# Reshaping a nanobody against a DUF4326 protein

The starting design was a nanobody that sat with all three CDR loops and part of its framework against the target, a DUF4326 domain-containing protein from Rhodobacterales. Every structure and binding effect described here was computed rather than measured.

Target sequence: MSPKRIQMTRQKPWRHEHPDAVIVARPSKWGNPFKIGAARCSRRGGTYLEERVKDAETAVRFFRDMLSYQKRPYPSQEEIAAELRGRDLACWCPLDQPCHADVLLELANRDA

Starting nanobody: QVQLVESGGGLVQAGDSLRLSCAASGLTDSIFWMGWFRQAPGREREFVASIFLGSGNTYGTDSVKGRFAISRDNAKNTMYLQMNSLKPEDTAVYYCAALALSPGLEIEEYWGQGTQVTVSS

Computed backbone of the complex, before any changes:
């Protein structure tokens, strides 16, 4: 059975149906650091970057671009494969919306 | 701790070209993005162009599209902005910026001091 993305909700006990799924939402190390529409007044956040991440598609595209950087502090390709291969990945994103979990599924289950 | 130093600004005539440089130093390994912004007197700072250091993908604002090109030299931790067909409207202080990812998935923002570009008609 192919691993898939699971939508977490507070309304259903999704973990009961998917006890082996890995949470990839922040603050997990598998989170996407590109936040959609973050508050403009943040002194710690990249105000100009946050203004550029307008929607889920952009957040995922920037996530994919960041993963191409060899020296990134995000988990390596080897770690993604070792920890996520064959696992369902759980995130808050609606299943009909782009999500960085789809990128992690692709990378973790790649034959290479 | 990252330091960014811009260079290459100056006074030129409309239609001329300039090449801006931004050299990054310090703890540069976590930088994944670099970009250029500009600010004319009395105006808000505006995004010009950026590059993701891994993929090489670039993004640019419409007003400079086709005239400005961003690039980098991986060996020197240096980003460039090639500015062609300059117009008086391009007159501004140009700032280099970099984004670094901290271990807690927070993005940290670094800025240079700026370099003046003045385009006379």
């Amino acid at each position: 059975m192919s691993p898939k993305r699971i939508q977490m909700t507070r309304q259903k006990p999704w973990r009961h149906e998917h006890p082996d799924a890995v949470i990839v939402a922040r603050p997990s190390k598998w989170g996407n650091p590109f936040k959609i529409g973050a508050a403009r007044c943040s002194r710690r956040g990249g105000t100009y970057l946050e203004e550029r991440v307008k929607d889920a598609e952009t957040a995922v595209r920037f996530f994919r671009d960041m993963l191409s950087y060899q020296k990134r502090p995000y988990p390596s390709q080897e770690e993604i494969a070792a920890e996520l291969r064959g696992r369902d990945l759980a995130c808050w994103c609606p299943l009909d919306q782009p999500c960085h979990a789809d990128v992690l599924l692709e990378l973790a289950n790649r034959d290479a | 701790q990252v330091q960014l130093v811009e260079s290459g600004g100056g006074l030129v005539q409309a239609g001329d070209s300039l090449r801006l440089s931004c050299a990054a130093s310090g703890l540069t390994d976590s930088i994944f993005w670099m970009g250029w912004f500009r600010q004319a007197p009395g105006r808000e700072r505006e995004f010009v162009a950026s590059i993701f250091l891994g993929s090489g993908n670039t993004y640019g604002t419409d007003s400079v599209k086709g005239r400005f090109a961003i690039s980098r030299d991986n060996a020197k931790n240096t980003m460039y902005l090639q500015m062609n067909s300059l117009k008086p409207e391009d007159t501004a202080v140009y700032y280099c910026a970099a984004l670094a990812l901290s271990p807690g998935l927070e993005i940290e923002e670094y800025w240079g001091q700026g370099t003046q570009v003045t385009v006379s008609s």

Numbering runs sequentially along each chain, without an antibody scheme. CDR1 touched the target's Phe34, Met66 and Tyr69, CDR2 lay against the helix carrying Phe62 and Asp65, and CDR3 stretched across Pro33, Leu49 and Tyr74. Each round made swaps in the nanobody's best version so far, the parent sequence.

## Round 1: phenylalanine 52 to tyrosine, leucine 53 to isoleucine, serine 55 to asparagine, glutamate 106 to aspartate

In CDR2, Phe52 rested on the target's Phe62 and Asp65, Leu53 touched Tyr69, and Ser55 hydrogen-bonded to Asp65. CDR3's Glu106 had no regular partner. Computed binding fell sharply. No reliable pose emerged, and no single swap could be blamed.

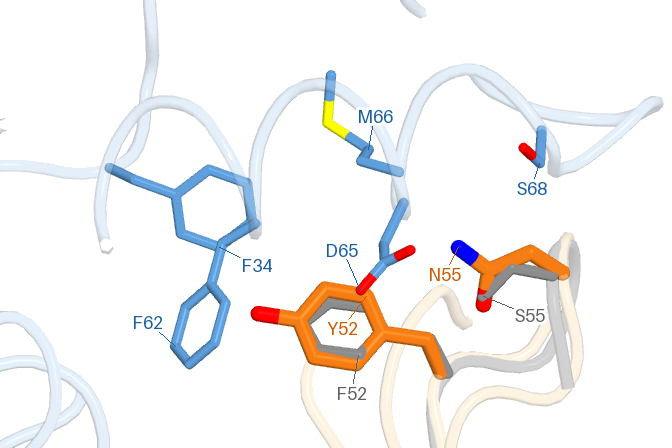
Phenylalanine 52 to tyrosine and serine 55 to asparagine, overlaid on the parent pose near Phe62 and Asp65, with old side chains gray, new ones orange and target residues blue. Each close-up shows one of several predicted models, with close polar atoms joined by dashes; the description keeps to bonds found in a majority of the models.

## Round 2: isoleucine 31 to threonine, asparagine 57 to aspartate, leucine 99 to phenylalanine, serine 102 to threonine

The backbone of CDR1's Ile31 hydrogen-bonded to the target's Tyr69, and CDR2's Asn57 bonded to Asp65. In CDR3, Leu99 met Leu49 while Ser102 was free. Computed binding went far down, leaving the placement uncertain. An aspartate facing Asp65 may have brought charge repulsion.

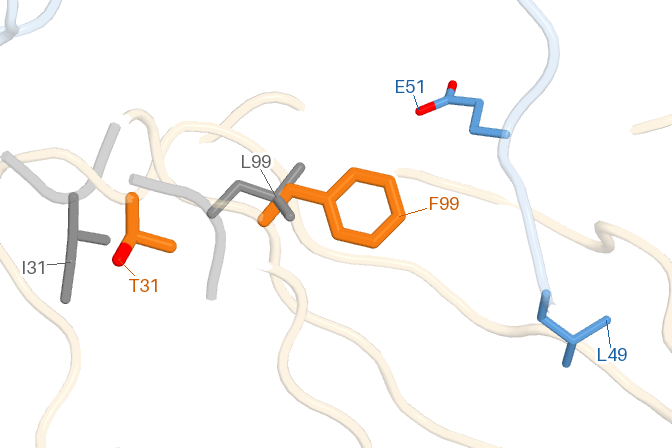
Leucine 99 to phenylalanine and isoleucine 31 to threonine, with the target's Leu49 and Glu51.

## Round 3: phenylalanine 52 to tyrosine

This swap alone added a hydroxyl to the ring lying against the target's Phe62 and Asp65. Computed binding dropped steeply, and the pose became unreliable. The site probably accommodated that polar tip poorly.

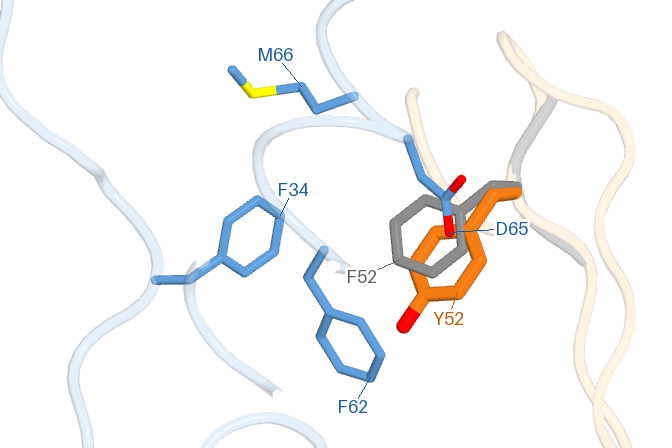
Phenylalanine 52 to tyrosine, overlaid on the parent pose beside the target's Phe62, Asp65 and Met66.

## Round 4: serine 55 to threonine, leucine 99 to valine

Ser55 hydrogen-bonded to the target's Asp65, and Leu99 leaned on Leu49. Conservative as they were, the swaps sent computed binding far down. With no trustworthy pose, the cause stayed unclear, though both added branching beside the backbone.

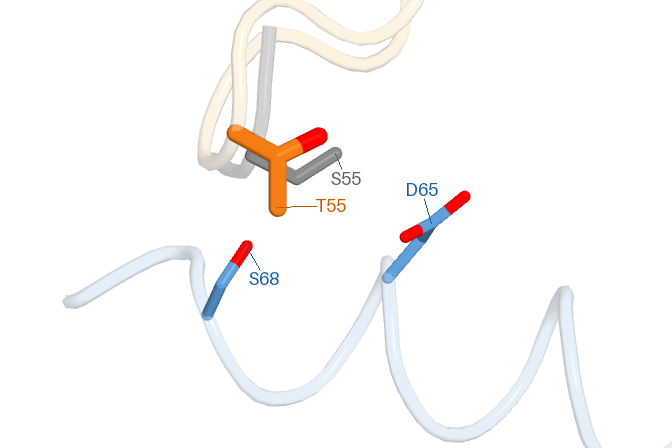
Serine 55 to threonine, near the target's Asp65 and Ser68.

## Round 5: phenylalanine 52 to isoleucine, serine 55 to aspartate

Both old CDR2 residues touched the target's Asp65, and Phe52 also met Phe62. Computed binding plunged, and the nanobody found no convincing position. Losing the ring, placing an acid beside Asp65, or both could have been responsible.

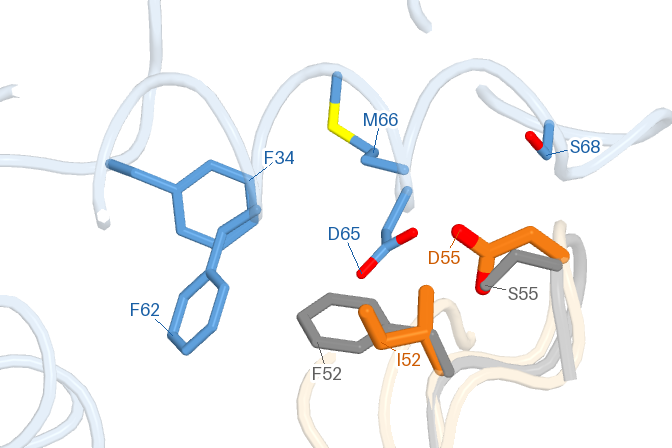
Phenylalanine 52 to isoleucine and serine 55 to aspartate, overlaid on the parent pose near the target's Phe62 and Asp65.

## Round 6: isoleucine 31 to glutamine, glycine 54 to alanine, leucine 99 to isoleucine, leucine 101 to phenylalanine

Ile31's backbone bonded to the target's Tyr69, and CDR2's Gly54 grazed Ser68 and Tyr69. In CDR3, Leu99 touched Leu49, while Leu101 nestled among Pro33, Met66 and Pro73. Computed binding fell a long way. No dependable pose remained, although crowding at position 101 was one possible cause.

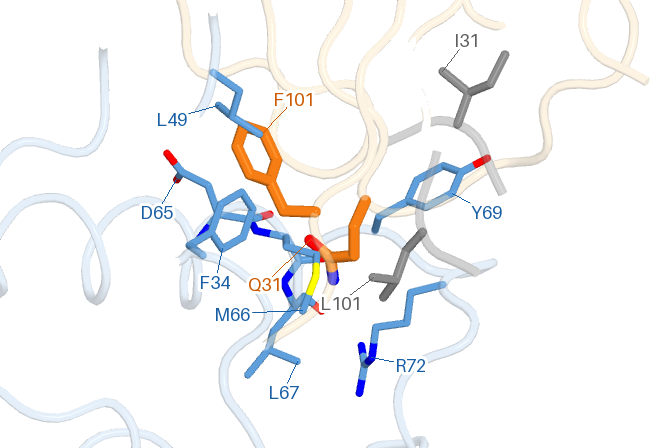
Leucine 101 to phenylalanine and isoleucine 31 to glutamine, overlaid on the parent pose near the target's Phe34, Met66 and Tyr69.

## Round 7: threonine 28 to aspartate, phenylalanine 52 to tryptophan

CDR1's Thr28 skimmed the target's Tyr69, and Phe52 lay on Phe62 and Asp65. Computed binding went up, and this became the parent sequence. Trp52 kept those contacts, reached Phe34, Leu49 and Met66, and hydrogen-bonded to Glu50, while Asp28 had no lasting partner. The broader ring plausibly filled the hydrophobic patch better, though it was not tested alone.

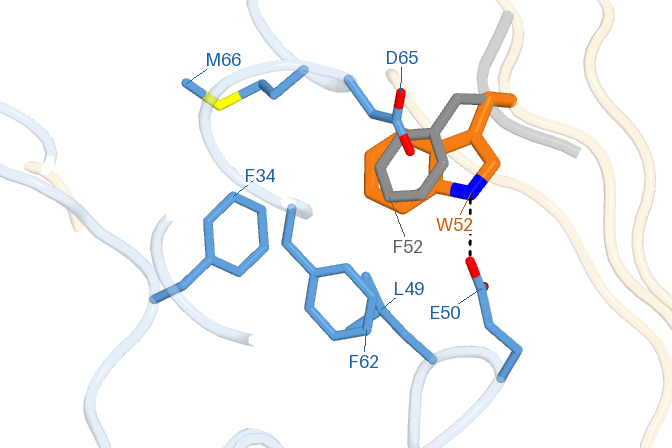
Phenylalanine 52 to tryptophan, among the target's Phe34, Leu49, Glu50, Phe62 and Met66.

## Round 8: tryptophan 33 to phenylalanine

CDR1's Trp33 lay against the target's Tyr48 and Leu49 and hydrogen-bonded to Glu50. Computed binding went down. Phe33 held none of those contacts, probably because it was shorter and lacked a hydrogen-bond donor.

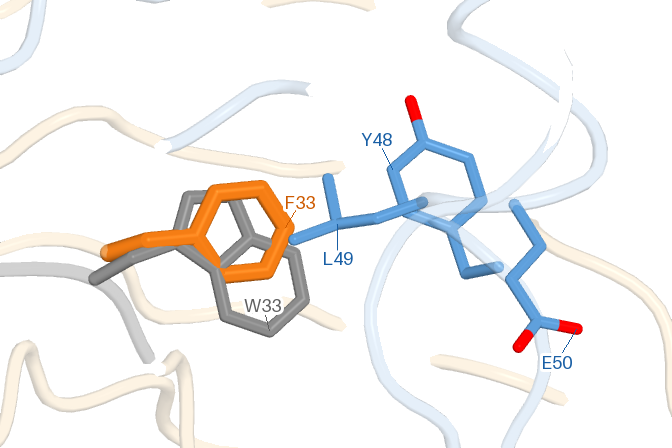
Tryptophan 33 to phenylalanine, beside the target's Tyr48, Leu49 and Glu50.

## Round 9: glutamate 108 to tryptophan

CDR3's Glu108 had no consistent contact with the target. The swap brought a large fall in computed binding and an unreliable pose. Contacts did not explain this, but trading charge for bulk may have disturbed the loop.

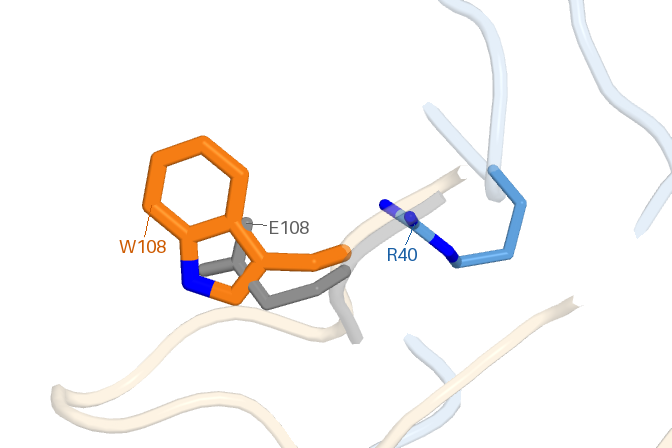
Glutamate 108 to tryptophan, overlaid on the parent pose near the target's Arg40.

## Round 10: tyrosine 59 to threonine

In the parent sequence, CDR2's Tyr59 rested against the target's Glu50. Computed binding rose, and the swap was carried forward. Thr59 made no stable contact, but the nanobody's Ser55 now pressed on Asp65, losing its bond to Ser68, and Ile107 reached Glu50. Removing the ring may have let the surfaces settle together.

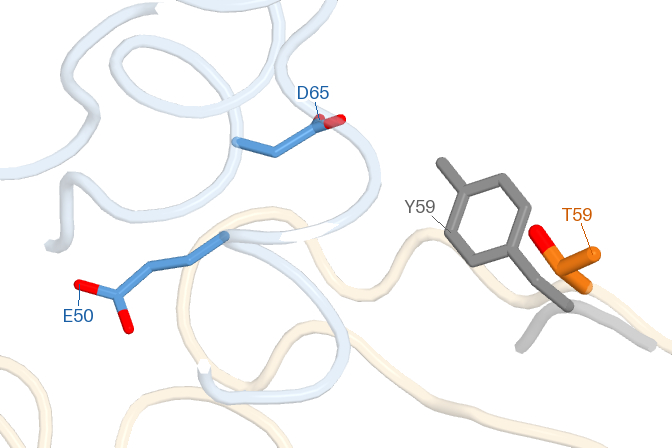
Tyrosine 59 to threonine, with the target's Glu50 and Asp65.

## Round 11: isoleucine 31 to threonine, asparagine 57 to serine, glycine 104 to alanine, isoleucine 107 to valine

Ile31 was now unengaged, and Asn57 hydrogen-bonded to the target's Asp65. In CDR3, Gly104's backbone bonded to Arg26, and Ile107 touched Pro33, Phe34, Thr47 and Glu50. Down went computed binding, by a wide margin, with no credible pose. Shortening positions 57 and 107 may have loosened both loops.

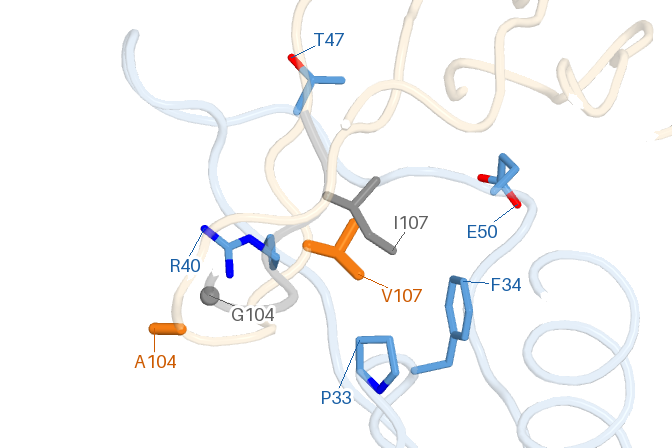
Isoleucine 107 to valine and glycine 104 to alanine, with the target's Pro33, Phe34, Thr47 and Glu50.

## Round 12: tryptophan 33 to phenylalanine, tryptophan 52 to phenylalanine

Trp33 covered the target's Tyr48 and Leu49, while Trp52 spanned Phe34, Leu49, Phe62, Asp65 and Met66. Computed binding dropped heavily. Phe33 lost touch with the target, Phe52 kept only Phe62 and Asp65, and CDR3 shed some contacts. The smaller rings apparently gave up packing with little in return.

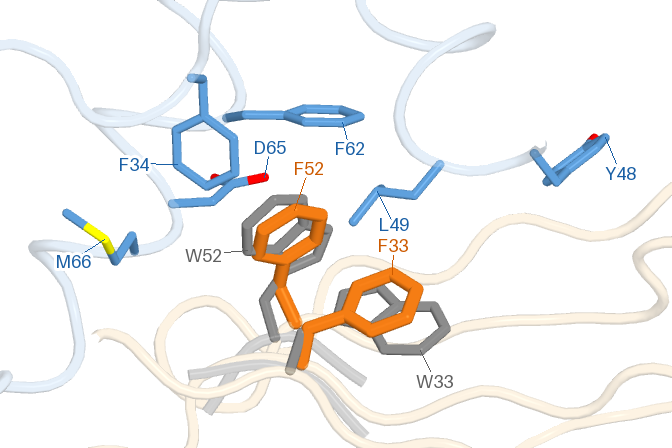
Both swaps of tryptophan to phenylalanine, at 33 and 52, near the target's Tyr48, Leu49 and Phe62.

## Round 13: tryptophan 33 to arginine, tryptophan 52 to phenylalanine, leucine 53 to isoleucine, glutamate 109 to alanine

The tryptophans again started on the target's Tyr48, Leu49 and the patch around Phe62. Leu53 was idle, and CDR3's Glu109 touched Thr47 and bonded to Tyr48's backbone. Computed binding climbed, giving a new parent sequence.

The pose shifted. Arg33 formed salt bridges with the target's Glu50 and Glu51, Phe52 sat on Phe62 and Asp65, Ile53 met Tyr69, and Ala109 met Tyr48. In the framework, Glu44 paired with the target's Arg40, and Arg45 made a backbone hydrogen bond with Leu49, while CDR3's Leu99 let go. Charge pairing plausibly offset the lost aromatic packing, but no swap was isolated.

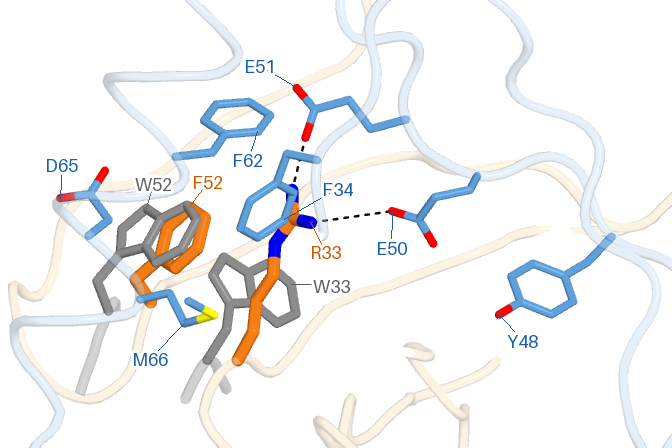
Tryptophan 52 to phenylalanine and tryptophan 33 to arginine, with the target's Glu50, Glu51, Phe62 and Asp65.

## Round 14: glycine 104 to threonine

Gly104 now only brushed the target's Arg26. Computed binding held about level, and the parent sequence stayed. Thr104 was just as marginal, suggesting room for a small side chain at this edge.

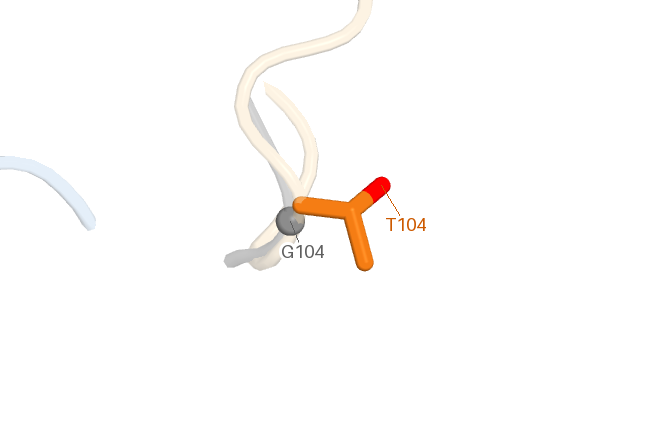
Glycine 104 to threonine, with no target residue close enough to draw.

## Round 15: phenylalanine 32 to tyrosine, serine 50 to glycine, leucine 101 to aspartate, glutamate 108 to histidine

CDR1's Phe32 lay on the target's Phe34 and Met66, and CDR2's Ser50 grazed Glu51. Leu101 sat among Pro33, Met66, Pro73 and Tyr74, and Glu108 now formed a salt bridge with Arg44. Computed binding sank far below the parent's.

Tyr32 kept its partners, but Gly50 and His108 had none. Asp101 bonded to Tyr74's backbone and lost Pro33, and CDR3 released Arg26. A charge in a hydrophobic hollow and broken salt bridges were the likely costs.

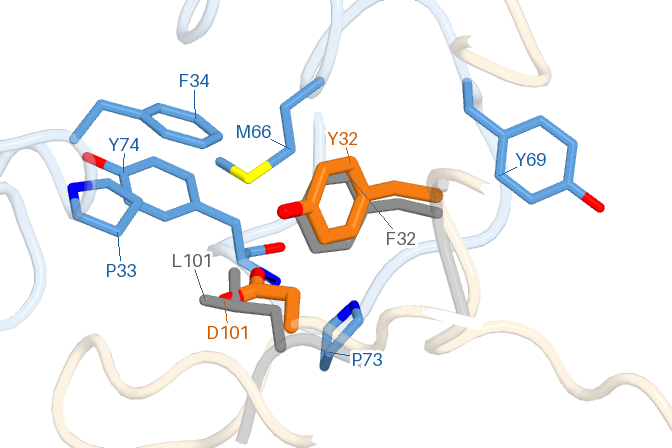
Leucine 101 to aspartate and phenylalanine 32 to tyrosine, among the target's Pro33, Phe34, Met66 and Pro73.

## Round 16: serine 102 to threonine

CDR3's Ser102 had no regular target partner. Computed binding was essentially unchanged, and the swap was not kept. Thr102 just reached the target's Pro73, probably too lightly to matter.

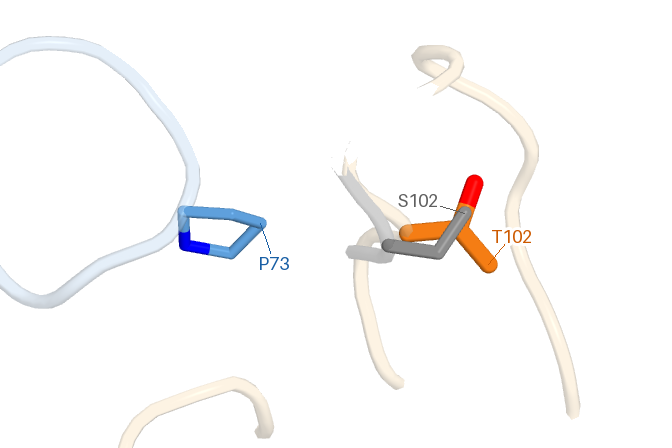
Serine 102 to threonine, near the target's Pro73.

## Round 17: phenylalanine 52 to histidine

Phe52 still rested on the target's Phe62 and Asp65. Computed binding tumbled, and no reliable pose survived. Together with the tyrosine result, this suggested that the site preferred a largely nonpolar ring.

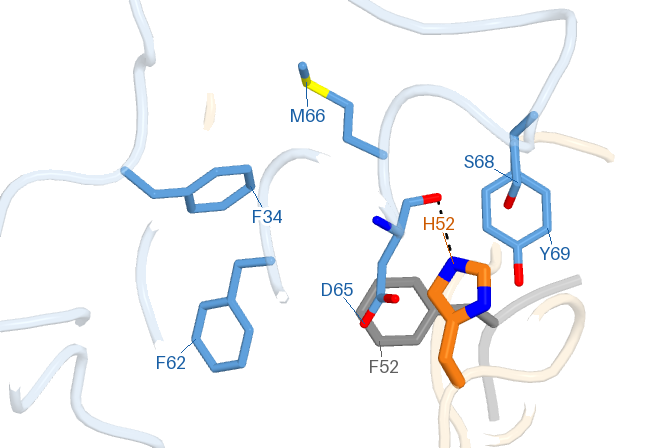
Phenylalanine 52 to histidine, near the target's Phe34, Phe62, Asp65 and Met66.

## Round 18: arginine 33 to alanine, leucine 105 to glycine

Arg33 paired with the target's Glu50 and Glu51. CDR3's Leu105 lay against Gly31, Pro33 and Tyr74, its backbone bonded to Arg26. The result was a large drop in computed binding. The pose moved, Ala33 lost the salt bridges, and Gly105 merely skimmed Pro33 and Lys35. Either lost anchor could have contributed.

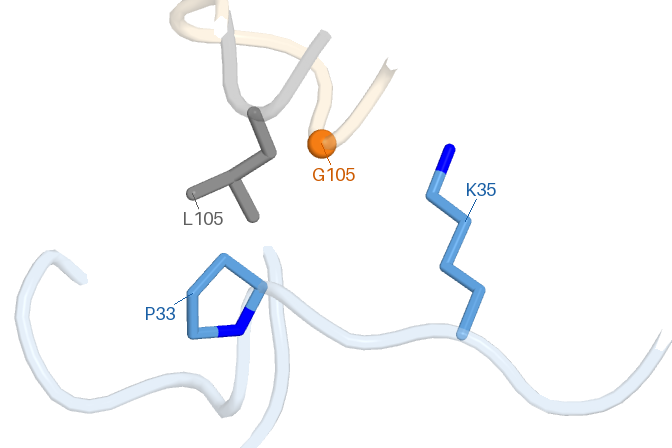
Leucine 105 to glycine, with the old nanobody overlaid on the new pose near the target's Pro33 and Lys35.

## What the predictions favored

The best design came from round 13, with a confidently modelled interface and computed binding far above the start. It carried Asp28, Arg33, Ile53, Thr59 and Ala109, with position 52 back at phenylalanine.

Final nanobody: QVQLVESGGGLVQAGDSLRLSCAASGLDDSIFRMGWFRQAPGREREFVASIFIGSGNTTGTDSVKGRFAISRDNAKNTMYLQMNSLKPEDTAVYYCAALALSPGLEIEAYWGQGTQVTVSS

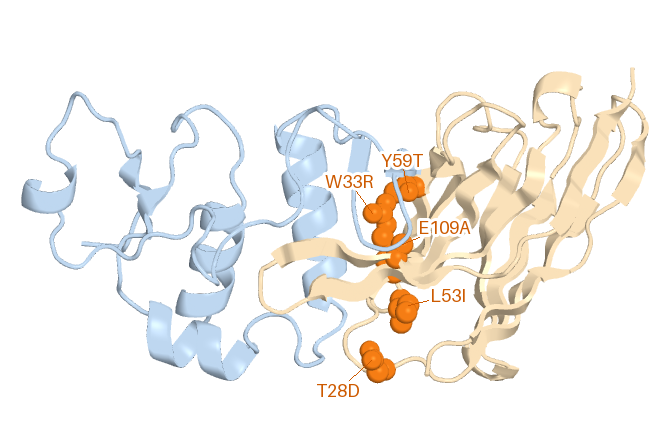
The final complex, with the target pale blue, the nanobody pale orange and side chains that differ from the start as orange spheres.

The predictions favored a hydrophobic center: phenylalanine or tryptophan at nanobody position 52 against the target's Phe62, Phe32 against Phe34 and Met66, and leucines at 101 and 105 around Pro33 and Tyr74. Neutral hydrogen-bond donors at 55 and 57 suited the target's Asp65. A small residue was preferred at 59, where threonine ultimately bonded to Glu51.

Around that center, the favored design matched charges. The nanobody's Arg33 met Glu50 and Glu51, Asp29 met Lys71, Glu44 met Arg40, Glu106 met Arg26 and Arg43, and Glu108 met Arg44. Its framework also gripped the target's strand at Tyr48 and Leu49. Positions 102 and 104 tolerated threonine without gain.

Single swaps argued against tyrosine or histidine at 52, phenylalanine at 33 and tryptophan at 108. Less certainly, since the swaps came in groups, the predictions disfavored acids facing the target's Asp65, charge at nanobody position 101, and stripping the side chains from 33 and 105.